Scientist: A lone tryptophan sits on a strand of our target, an AtuA-like ferredoxin-fold domain-containing protein from Pseudomonadota. What does a nanobody need to recognize the surface around it?

The target sequence is MKRTVLLREIASARTGDKGNVSCVSVWPYDPKHYEDIKASLTPERVAAAYPDLFRGAVERFEVPALHGFNFVLHDALEGGVNASLNLDFHGKSFSFLLLDLPVEVNDQ

The starting nanobody is EVQLVESGGGLVQPGGSLRLSCAASGFTLSDYFMHWVRQAPGKGLEWIGRIDDDGDTHYAPSLKSLVTISRDNSKNTLYLQMNSLRAEDTATYYCVRFQQIASPGTEKHWGQGTTVTVSS

Predicted structure:
């Protein structure tokens, strides 16, 4: 049976270590959700969810051996005002945007 | 320079226990999500688990009752405790640091591995 959950319910996420480009890694708590997240959380859905923020390409890199994903968010930091001002509750807010996205899981 | 060196492998009898170590240098372990993976002879990579930067741990469901991941931040060392070892646990064990980069979007640092053989 499919159900919709927020990504935060089944994964943790972290903004990238280097900081000069917006990268967000996504790590399912349980590896069984890897395929559900892969199918549901596509670059197209991420871009469509935040079109005014992510004006460039959204790329997703799969890390199957570690059951995770890395999203590269082009042009997310454009503009003199840090586009992350609306994200900077704790300085790492792009992960919060992804964690709020609905994903479909198959809990058979 | 980032380096990961696994140790503690060897020959162990079925039912035994073993603790593997991963000594890290060139970075602070607690700043990263750190993973353990293994590769049995002739098989693909199998994810064992990870420890998040906040100390939370997550495990493959089939191994959850058999393994424990921990770290000692004062020694910058990651550990994998394995209990009730079986022949199917024979593998090379690696610790892995994932680092997010824009191009090609990932960078992974792997140790050279330490081999565990479970045999009578």
């Amino acid at each position: 049976m499919k159900r919709t959950v927020l990504l935060r319910e089944i994964a943790s996420a972290r903004t990238g270590d280097k900081g000069n480009v917006s990268c967000v890694s996504v790590w399912p708590y349980d590896p069984k959700h890897y395929e559900d997240i892969k199918a549901s959380l596509t670059p197209e859905r991420v871009a469509a969810a935040y079109p005014d923020l992510f004006r460039g390409a959204v790329e997703r890199f799969e890390v199957p051996a570690l059951h995770g994903f890395n999203f590269v968010l082009h042009d997310a930091l454009e503009g003199g005002v840090n586009a992350s001002l609306n994200l900077d509750f704790h300085g790492k807010s792009f992960s919060f945007l992804l964690l709020d996205l609905p994903v479909e899981v198959n809990d058979q | 320079e980032v380096q990961l060196v696994e140790s503690g492998g060897g020959l162990v009898q079925p039912g035994g226990s073993l603790r593997l170590s991963c000594a890290a240098s060139g970075f602070t372990l607690s700043d990263y999500f750190m993973h353990w993976v293994r590769q049995a002879p002739g098989k693909g990579l199998e994810w064992i688990g990870r420890i998040d930067d906040d100390g939370d741990t997550h495990y493959a469901p089939s191994l959850k009752s058999l393994v424990t991941i921990s770290r000692d931040n004062s020694k910058n060392t990651l550990y994998l405790q394995m209990n009730s070892l079986r022949a199917e646990d024979t593998a090379t064990y690696y610790c892995v640091r994932f680092q997010q980069i824009a191009s090609p979007g990932t960078e992974k640092h792997w140790g050279q591995g330490t081999t565990v053989t479970v045999s009578s």

Colleague: The structures and outcomes here are all predictions, with no measured affinity behind them. Numbering runs sequentially along each chain, without an antibody scheme. The start, our first working design, has no reliably modelled binding position.

Scientist: What does the first round, His35Trp/His58Trp/Ile101Asp, do?

Colleague: It underperforms in silico, so we keep the start. The swaps put large rings into the binding loops CDR1 and CDR2 and a negative charge into CDR3. Neither design is placed reliably, so contacts cannot explain the decline.

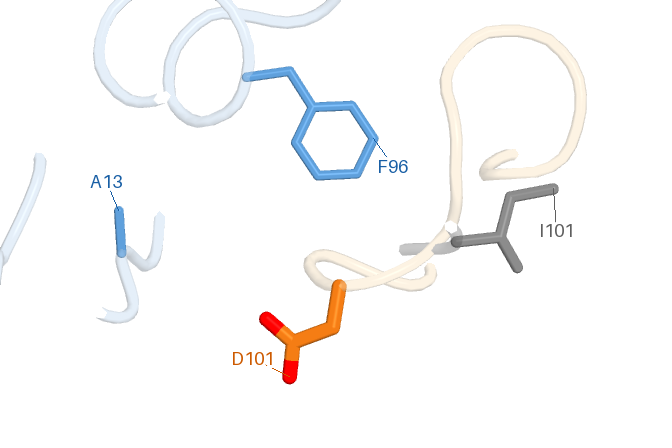
Ile101Asp is shown near target Ala13 and Phe96, with the old binder laid onto the new pose, the old side chain gray, the new one orange and target residues blue. These views use one predicted model apiece and draw its polar contacts as dashes; the text follows the consensus of the predictions, so the two can differ.

Scientist: And Asp53Asn/Pro104Ile?

Colleague: That pair is expected to reduce affinity and is dropped. CDR2 loses a charge and CDR3 a rigid proline, but the binding position remains too uncertain to suggest a cause.

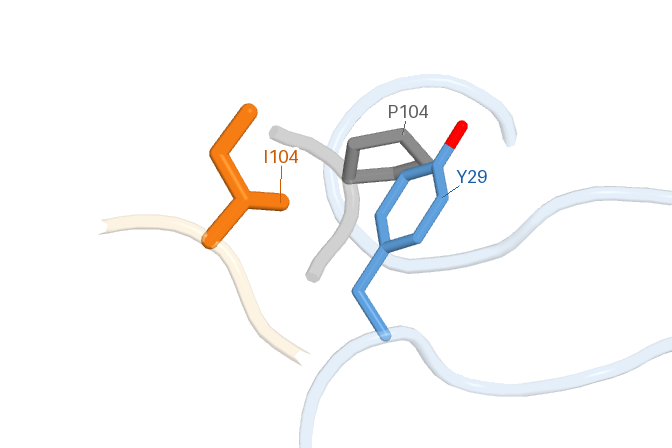
Pro104Ile appears with target Tyr29, the old binder overlaid on the new pose.

Scientist: How about Gly105Glu/Lys108Leu in CDR3?

Colleague: It outperforms the start in silico by a wide margin and becomes the working design. The nanobody now has a defined position, with its Leu108 against target Val63 and Leu66, while its Glu105 makes no lasting contact. That hydrophobic patch plausibly suits leucine better than charged lysine, though this round does not separate the swaps.

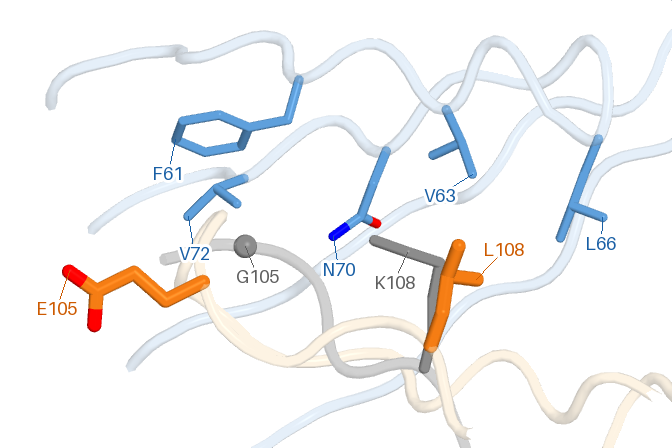
Lys108Leu and Gly105Glu are drawn with target Phe61, Val63, Leu66, Asn70 and Val72.

Scientist: What comes of Phe33Arg/Phe98Arg?

Colleague: It is expected to reduce affinity sharply, so both phenylalanines stay. Binder Phe33 rests on target Arg14 and Trp27, and binder Phe98 on target Ser25, Trp27 and Asn70. With the arginines, the defined position is lost. Removing both rings from the tryptophan while adding positive charge near target Arg14 is a likely cause.

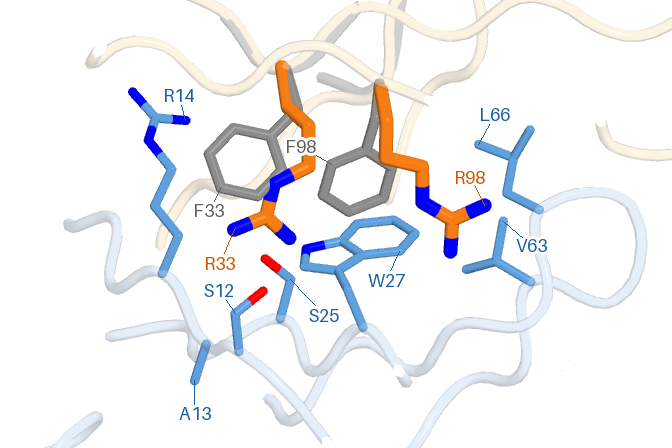
Phe98Arg and Phe33Arg, overlaid on the earlier design's pose, appear with target residues including Arg14, Ser25 and Trp27.

Scientist: And Arg50Ser/Phe98Trp/Ala102Asp?

Colleague: This variant underperforms in silico and is set aside. Binder Arg50 hydrogen-bonds to target Ser12 and lies against Trp27, whereas serine only grazes that ring. Binder Trp98 keeps target Ser25 and Trp27, trading Asn70 for Val63 and Leu66. Binder Ala102 sits against target Val21 and Val72, but aspartate merely brushes Asn20 and Cys23. Binder Trp47 also loses target Pro31, and binder Gln100 its hydrogen bond to the target's Arg14 backbone. No single swap can be blamed.

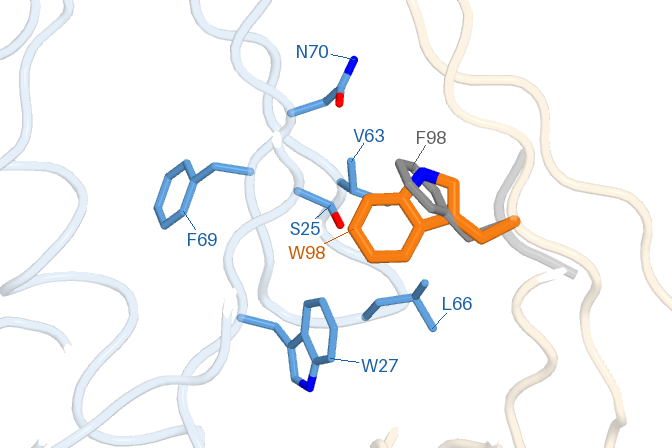
Phe98Trp is shown among target Ser25, Trp27, Val63, Leu66, Phe69 and Asn70.

Scientist: What about Tyr59Ile?

Colleague: Predicted affinity hardly moves, and the working design stands. The tyrosine only skims target Tyr29 and isoleucine makes no consistent contact, so little seems at stake.

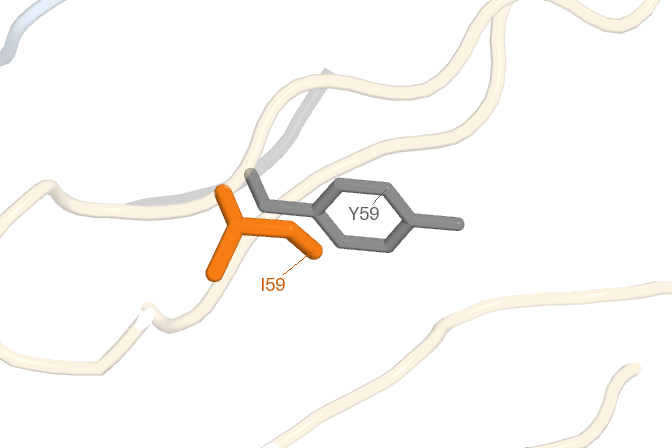
Tyr59Ile is shown with no target residue close enough to draw.

Scientist: How does Phe98Val fare?

Colleague: It performs about equally in silico, and Phe98 stays. Valine keeps only target Trp27, and binder Trp110 loses target Ala65. Gains elsewhere may compensate: binder Phe33 meets target Ser12, binder Asp52 hydrogen-bonds to that serine, and binder Arg50 bonds to the target's Trp27 backbone.

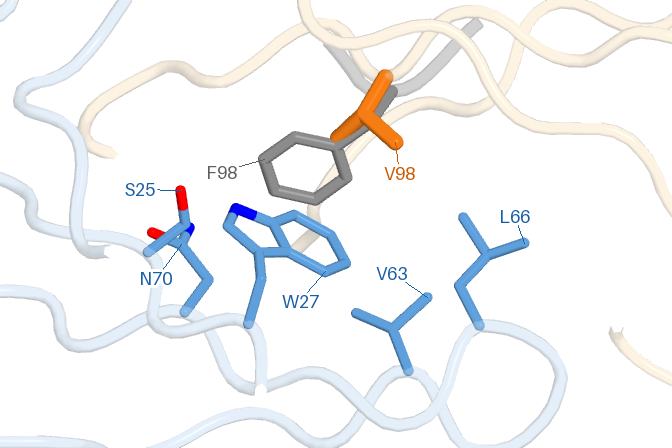
Phe98Val appears with target Ser25, Trp27, Val63, Leu66 and Asn70.

Scientist: And His58Phe?

Colleague: Expected affinity is essentially unchanged, so histidine remains. Either ring lies against target Tyr29, which may make them interchangeable. Binder Gln100 gains a hydrogen bond to the target's Gly16 backbone, while binder Leu108 loses target Leu66.

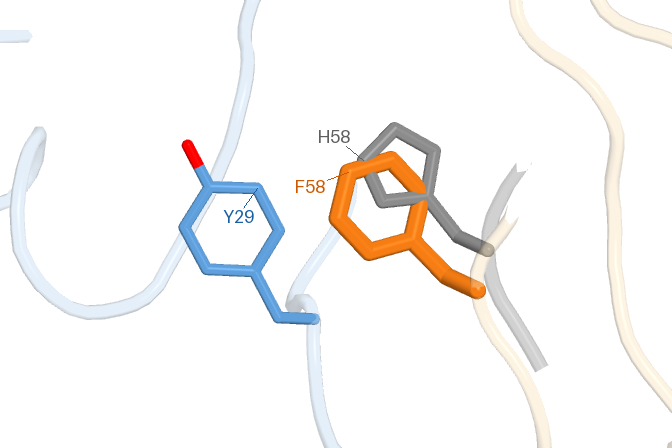
His58Phe is drawn beside target Tyr29.

Scientist: What does Val96Ile/Ile101Trp/Thr106Pro do?

Colleague: It is expected to enhance affinity, and all three swaps carry forward. Binder positions 96 and 106 previously lack stable contacts; now Ile96 reaches target Leu66, and Pro106 meets target Phe61 and Asn70. Position 101 trades a backbone hydrogen bond with target Asn70 for packing against target Lys18. Binder Phe98 also gains target Leu66, and binder Glu105 target Phe61. Broader nonpolar contact probably helps, but the credit belongs to the set.

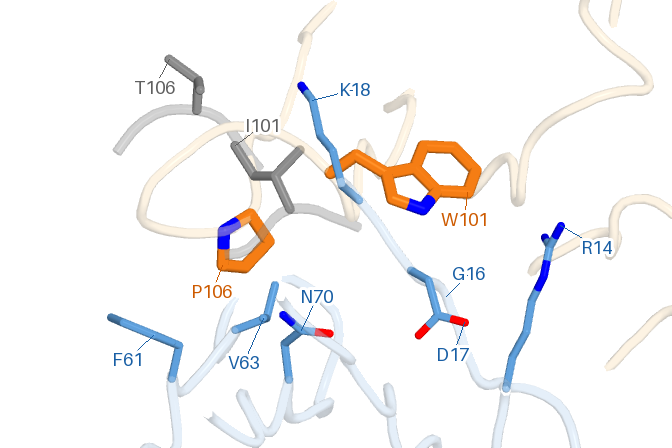
Ile101Trp and Thr106Pro appear with target residues including Lys18, Phe61 and Asn70.

Scientist: What happens with Trp101Gln?

Colleague: It underperforms the new working design in silico, so tryptophan stays. Glutamine makes only glancing contact with target Lys18, Cys23, Asn70 and Val72. A broad ring probably offers the lysine's hydrocarbon stem a better resting surface.

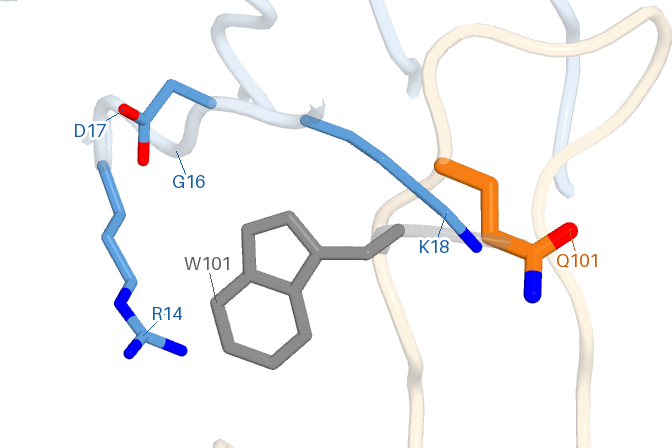
Trp101Gln is shown with target Arg14, Gly16, Asp17 and Lys18.

Scientist: And Phe33Asn/Phe98Leu?

Colleague: A large reduction in affinity is expected, and the pair is discarded. Binder Asn33 loses target Trp27 and scarcely reaches Arg14, while binder Leu98 retains only target Trp27. Binder Leu108 loses target Leu66, though binder Asp52 and Pro106 gain target Arg14 and Val63, respectively. Since valine is tolerated at 98 in an earlier design, I suspect the loss of Phe33, but no round isolates it.

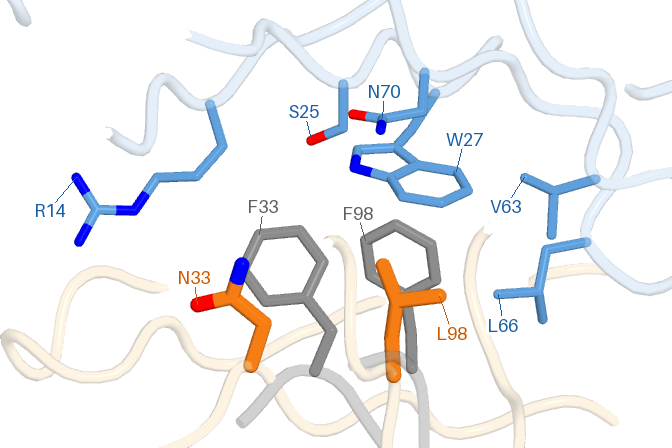
Phe98Leu and Phe33Asn are drawn with target Arg14, Ser25, Trp27, Val63, Leu66 and Asn70.

Scientist: How about Glu105Gly?

Colleague: It outperforms in silico, returning the starting glycine to the working design. Glutamate lies against target Phe61 and glycine hardly does, so contacts do not explain the gain. Backbone freedom beside binder Pro106, or shedding a charge, might. This also hints that Lys108Leu drives the earlier paired gain.

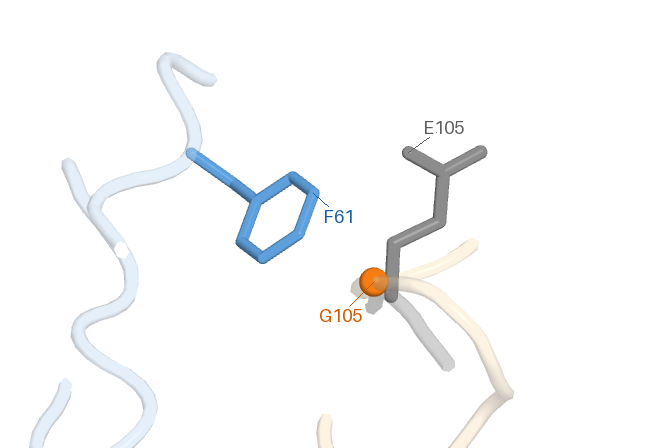
Glu105Gly appears beside target Phe61.

Scientist: What does Arg50Tyr give?

Colleague: It is expected to reduce affinity, so arginine stays. Tyrosine keeps both the hydrogen bond to target Ser12 and the contact with Trp27, and binder His58 gains target Tyr29. The contacts leave this decline unexplained; arginine's charge or flexibility may matter.

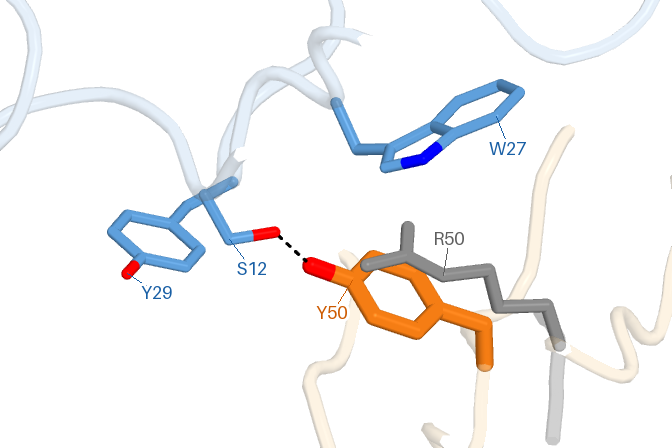
Arg50Tyr is shown with target Ser12, Trp27 and Tyr29.

Scientist: And Arg50Val?

Colleague: In silico it underperforms badly and is dropped. Short, nonpolar valine holds neither target Ser12 nor Trp27, and binder Phe98 loses target Leu66. A new salt bridge from binder Asp52 to target Arg14 apparently cannot compensate, nor can binder Pro61 and Trp101 reaching target Tyr29 and Ser22, respectively.

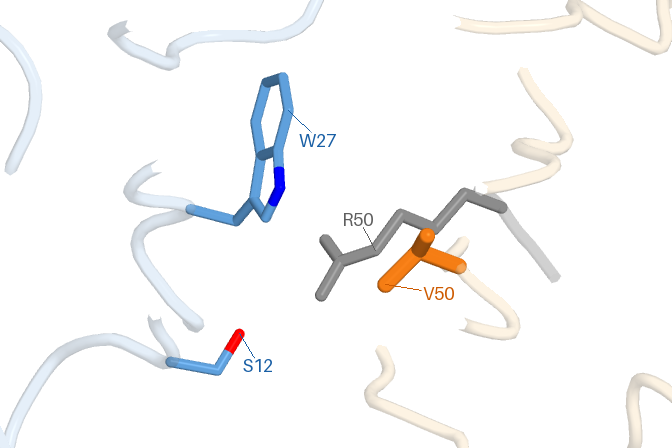
Arg50Val is drawn with target Ser12 and Trp27.

Scientist: What about Gln100Arg?

Colleague: Predicted affinity stays level, and glutamine is retained. Both side chains rest on target Cys23. The hydrogen bond to target Asn70 disappears while binder Phe98 gains target Val63, so that bond seems dispensable or offset.

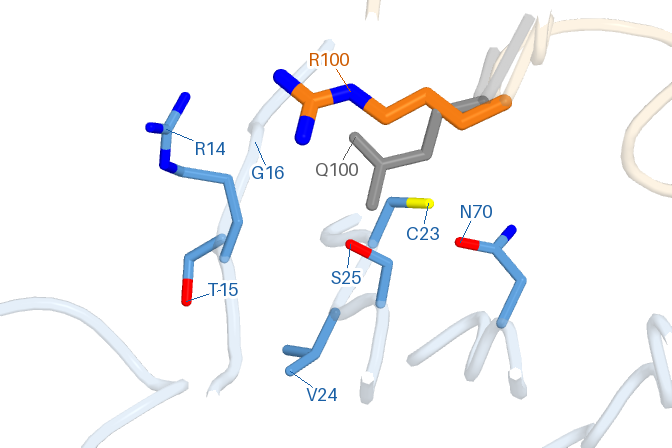
Gln100Arg appears with target residues including Arg14, Cys23 and Asn70.

Scientist: How does Arg50Met do?

Colleague: It is expected to reduce affinity greatly and is not kept. Methionine lies against target Arg14 instead of Ser12 and Trp27. Binder Asp52 gains a salt bridge to that arginine, and binder Pro61 shifts from target Asp30 to Tyr29, but binder Trp47 and Phe98 lose target Pro31 and Leu66, respectively. Length without a polar tip seems insufficient.

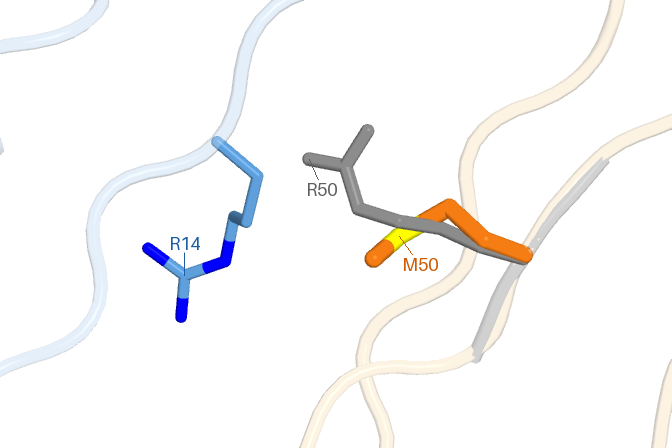
Arg50Met is shown with target Arg14, the old binder overlaid on the new pose.

Scientist: And Phe33Trp/Arg50Asn/Asp53Met?

Colleague: The trio underperforms in silico, leaving the working design unchanged. Binder Trp33 keeps target Arg14 and Trp27 and adds a hydrogen bond to Ser25. However, binder Asn50 loses target Ser12 and only grazes Trp27, while binder Met53 replaces a salt bridge to target Arg14 with simple packing. Binder His58 gains target Ser12 and Tyr29, and binder Phe98 trades target Leu66 for Val63. The lost polar pairings may outweigh the gains.

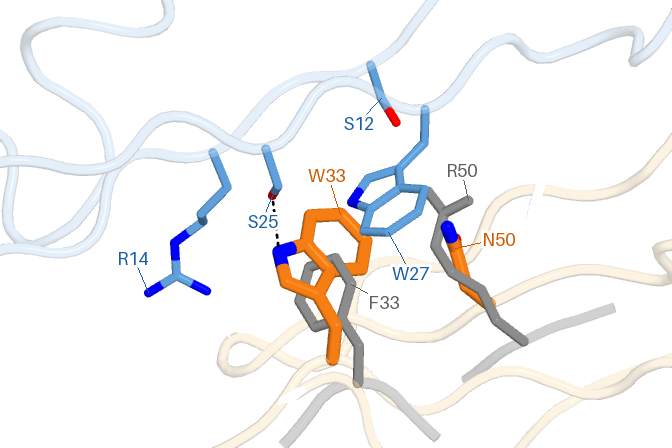
Phe33Trp and Arg50Asn are drawn with target Ser12, Arg14, Ser25 and Trp27.

Scientist: What comes of Ile96Tyr/Gly105Phe?

Colleague: It underperforms heavily in silico and is rejected. Beforehand, binder Ile96 sits against target Leu66 and binder Gly105 brushes target Phe61; afterwards, the nanobody cannot be placed reliably. Either ring might crowd the interface or distort CDR3.

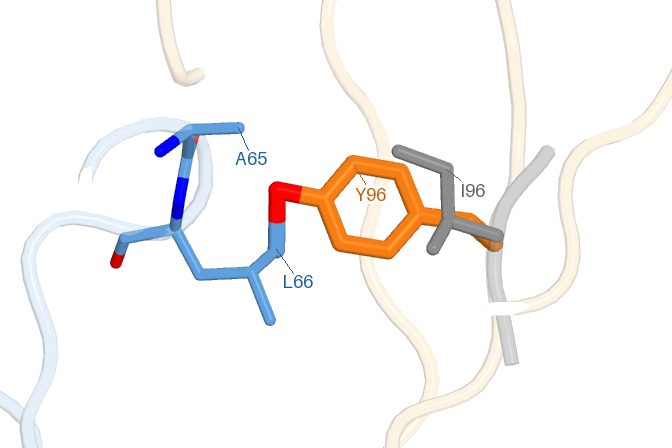
Ile96Tyr appears with target Ala65 and Leu66.

Scientist: Which design is best overall?

Colleague: The one carrying Val96Ile/Ile101Trp/Thr106Pro/Lys108Leu, with glycine restored at 105. It far outperforms the start in silico, although confidence in its modelled interface is only moderate.

Its sequence is EVQLVESGGGLVQPGGSLRLSCAASGFTLSDYFMHWVRQAPGKGLEWIGRIDDDGDTHYAPSLKSLVTISRDNSKNTLYLQMNSLRAEDTATYYCIRFQQWASPGPELHWGQGTTVTVSS

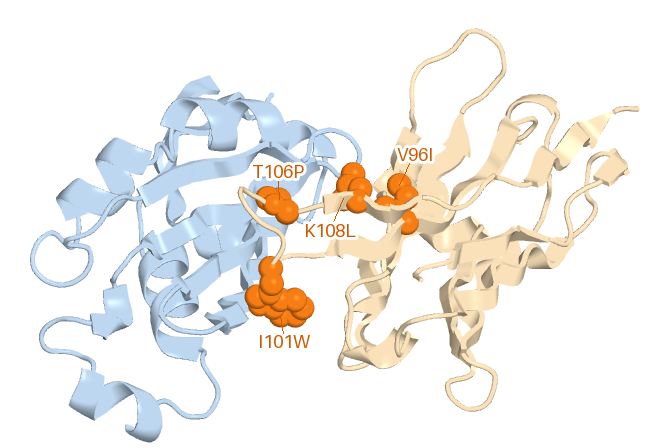
The whole final complex shows the target in pale blue and the binder in pale orange, with side chains that differ from the start as orange spheres.

Scientist: So what does this target want from a binder?

Colleague: The predictions favor surrounding target Trp27 with binder Phe33, His35, Arg50 and Phe98. Arginine at 50, which also hydrogen-bonds to target Ser12, has the clearest support. A ring seems preferred at 33, while 98 tolerates a smaller hydrophobic residue in one setting. Binder Asp53 supplies a negative partner for target Arg14.

They also favor covering the target's Phe61, Val63 and Leu66 patch with modest nonpolar side chains, here binder Ile96, Pro106 and Leu108, and setting binder Trp101 against target Lys18. The nanobody's framework contributes through Trp47, Pro61 and Trp110, and its positions 58, 59 and 100 show some latitude.

They disfavor nonpolar replacements at binder position 50, glutamine at 101, glutamate in place of glycine at 105, arginines together at 33 and 98, and bulky rings together at 96 and 105.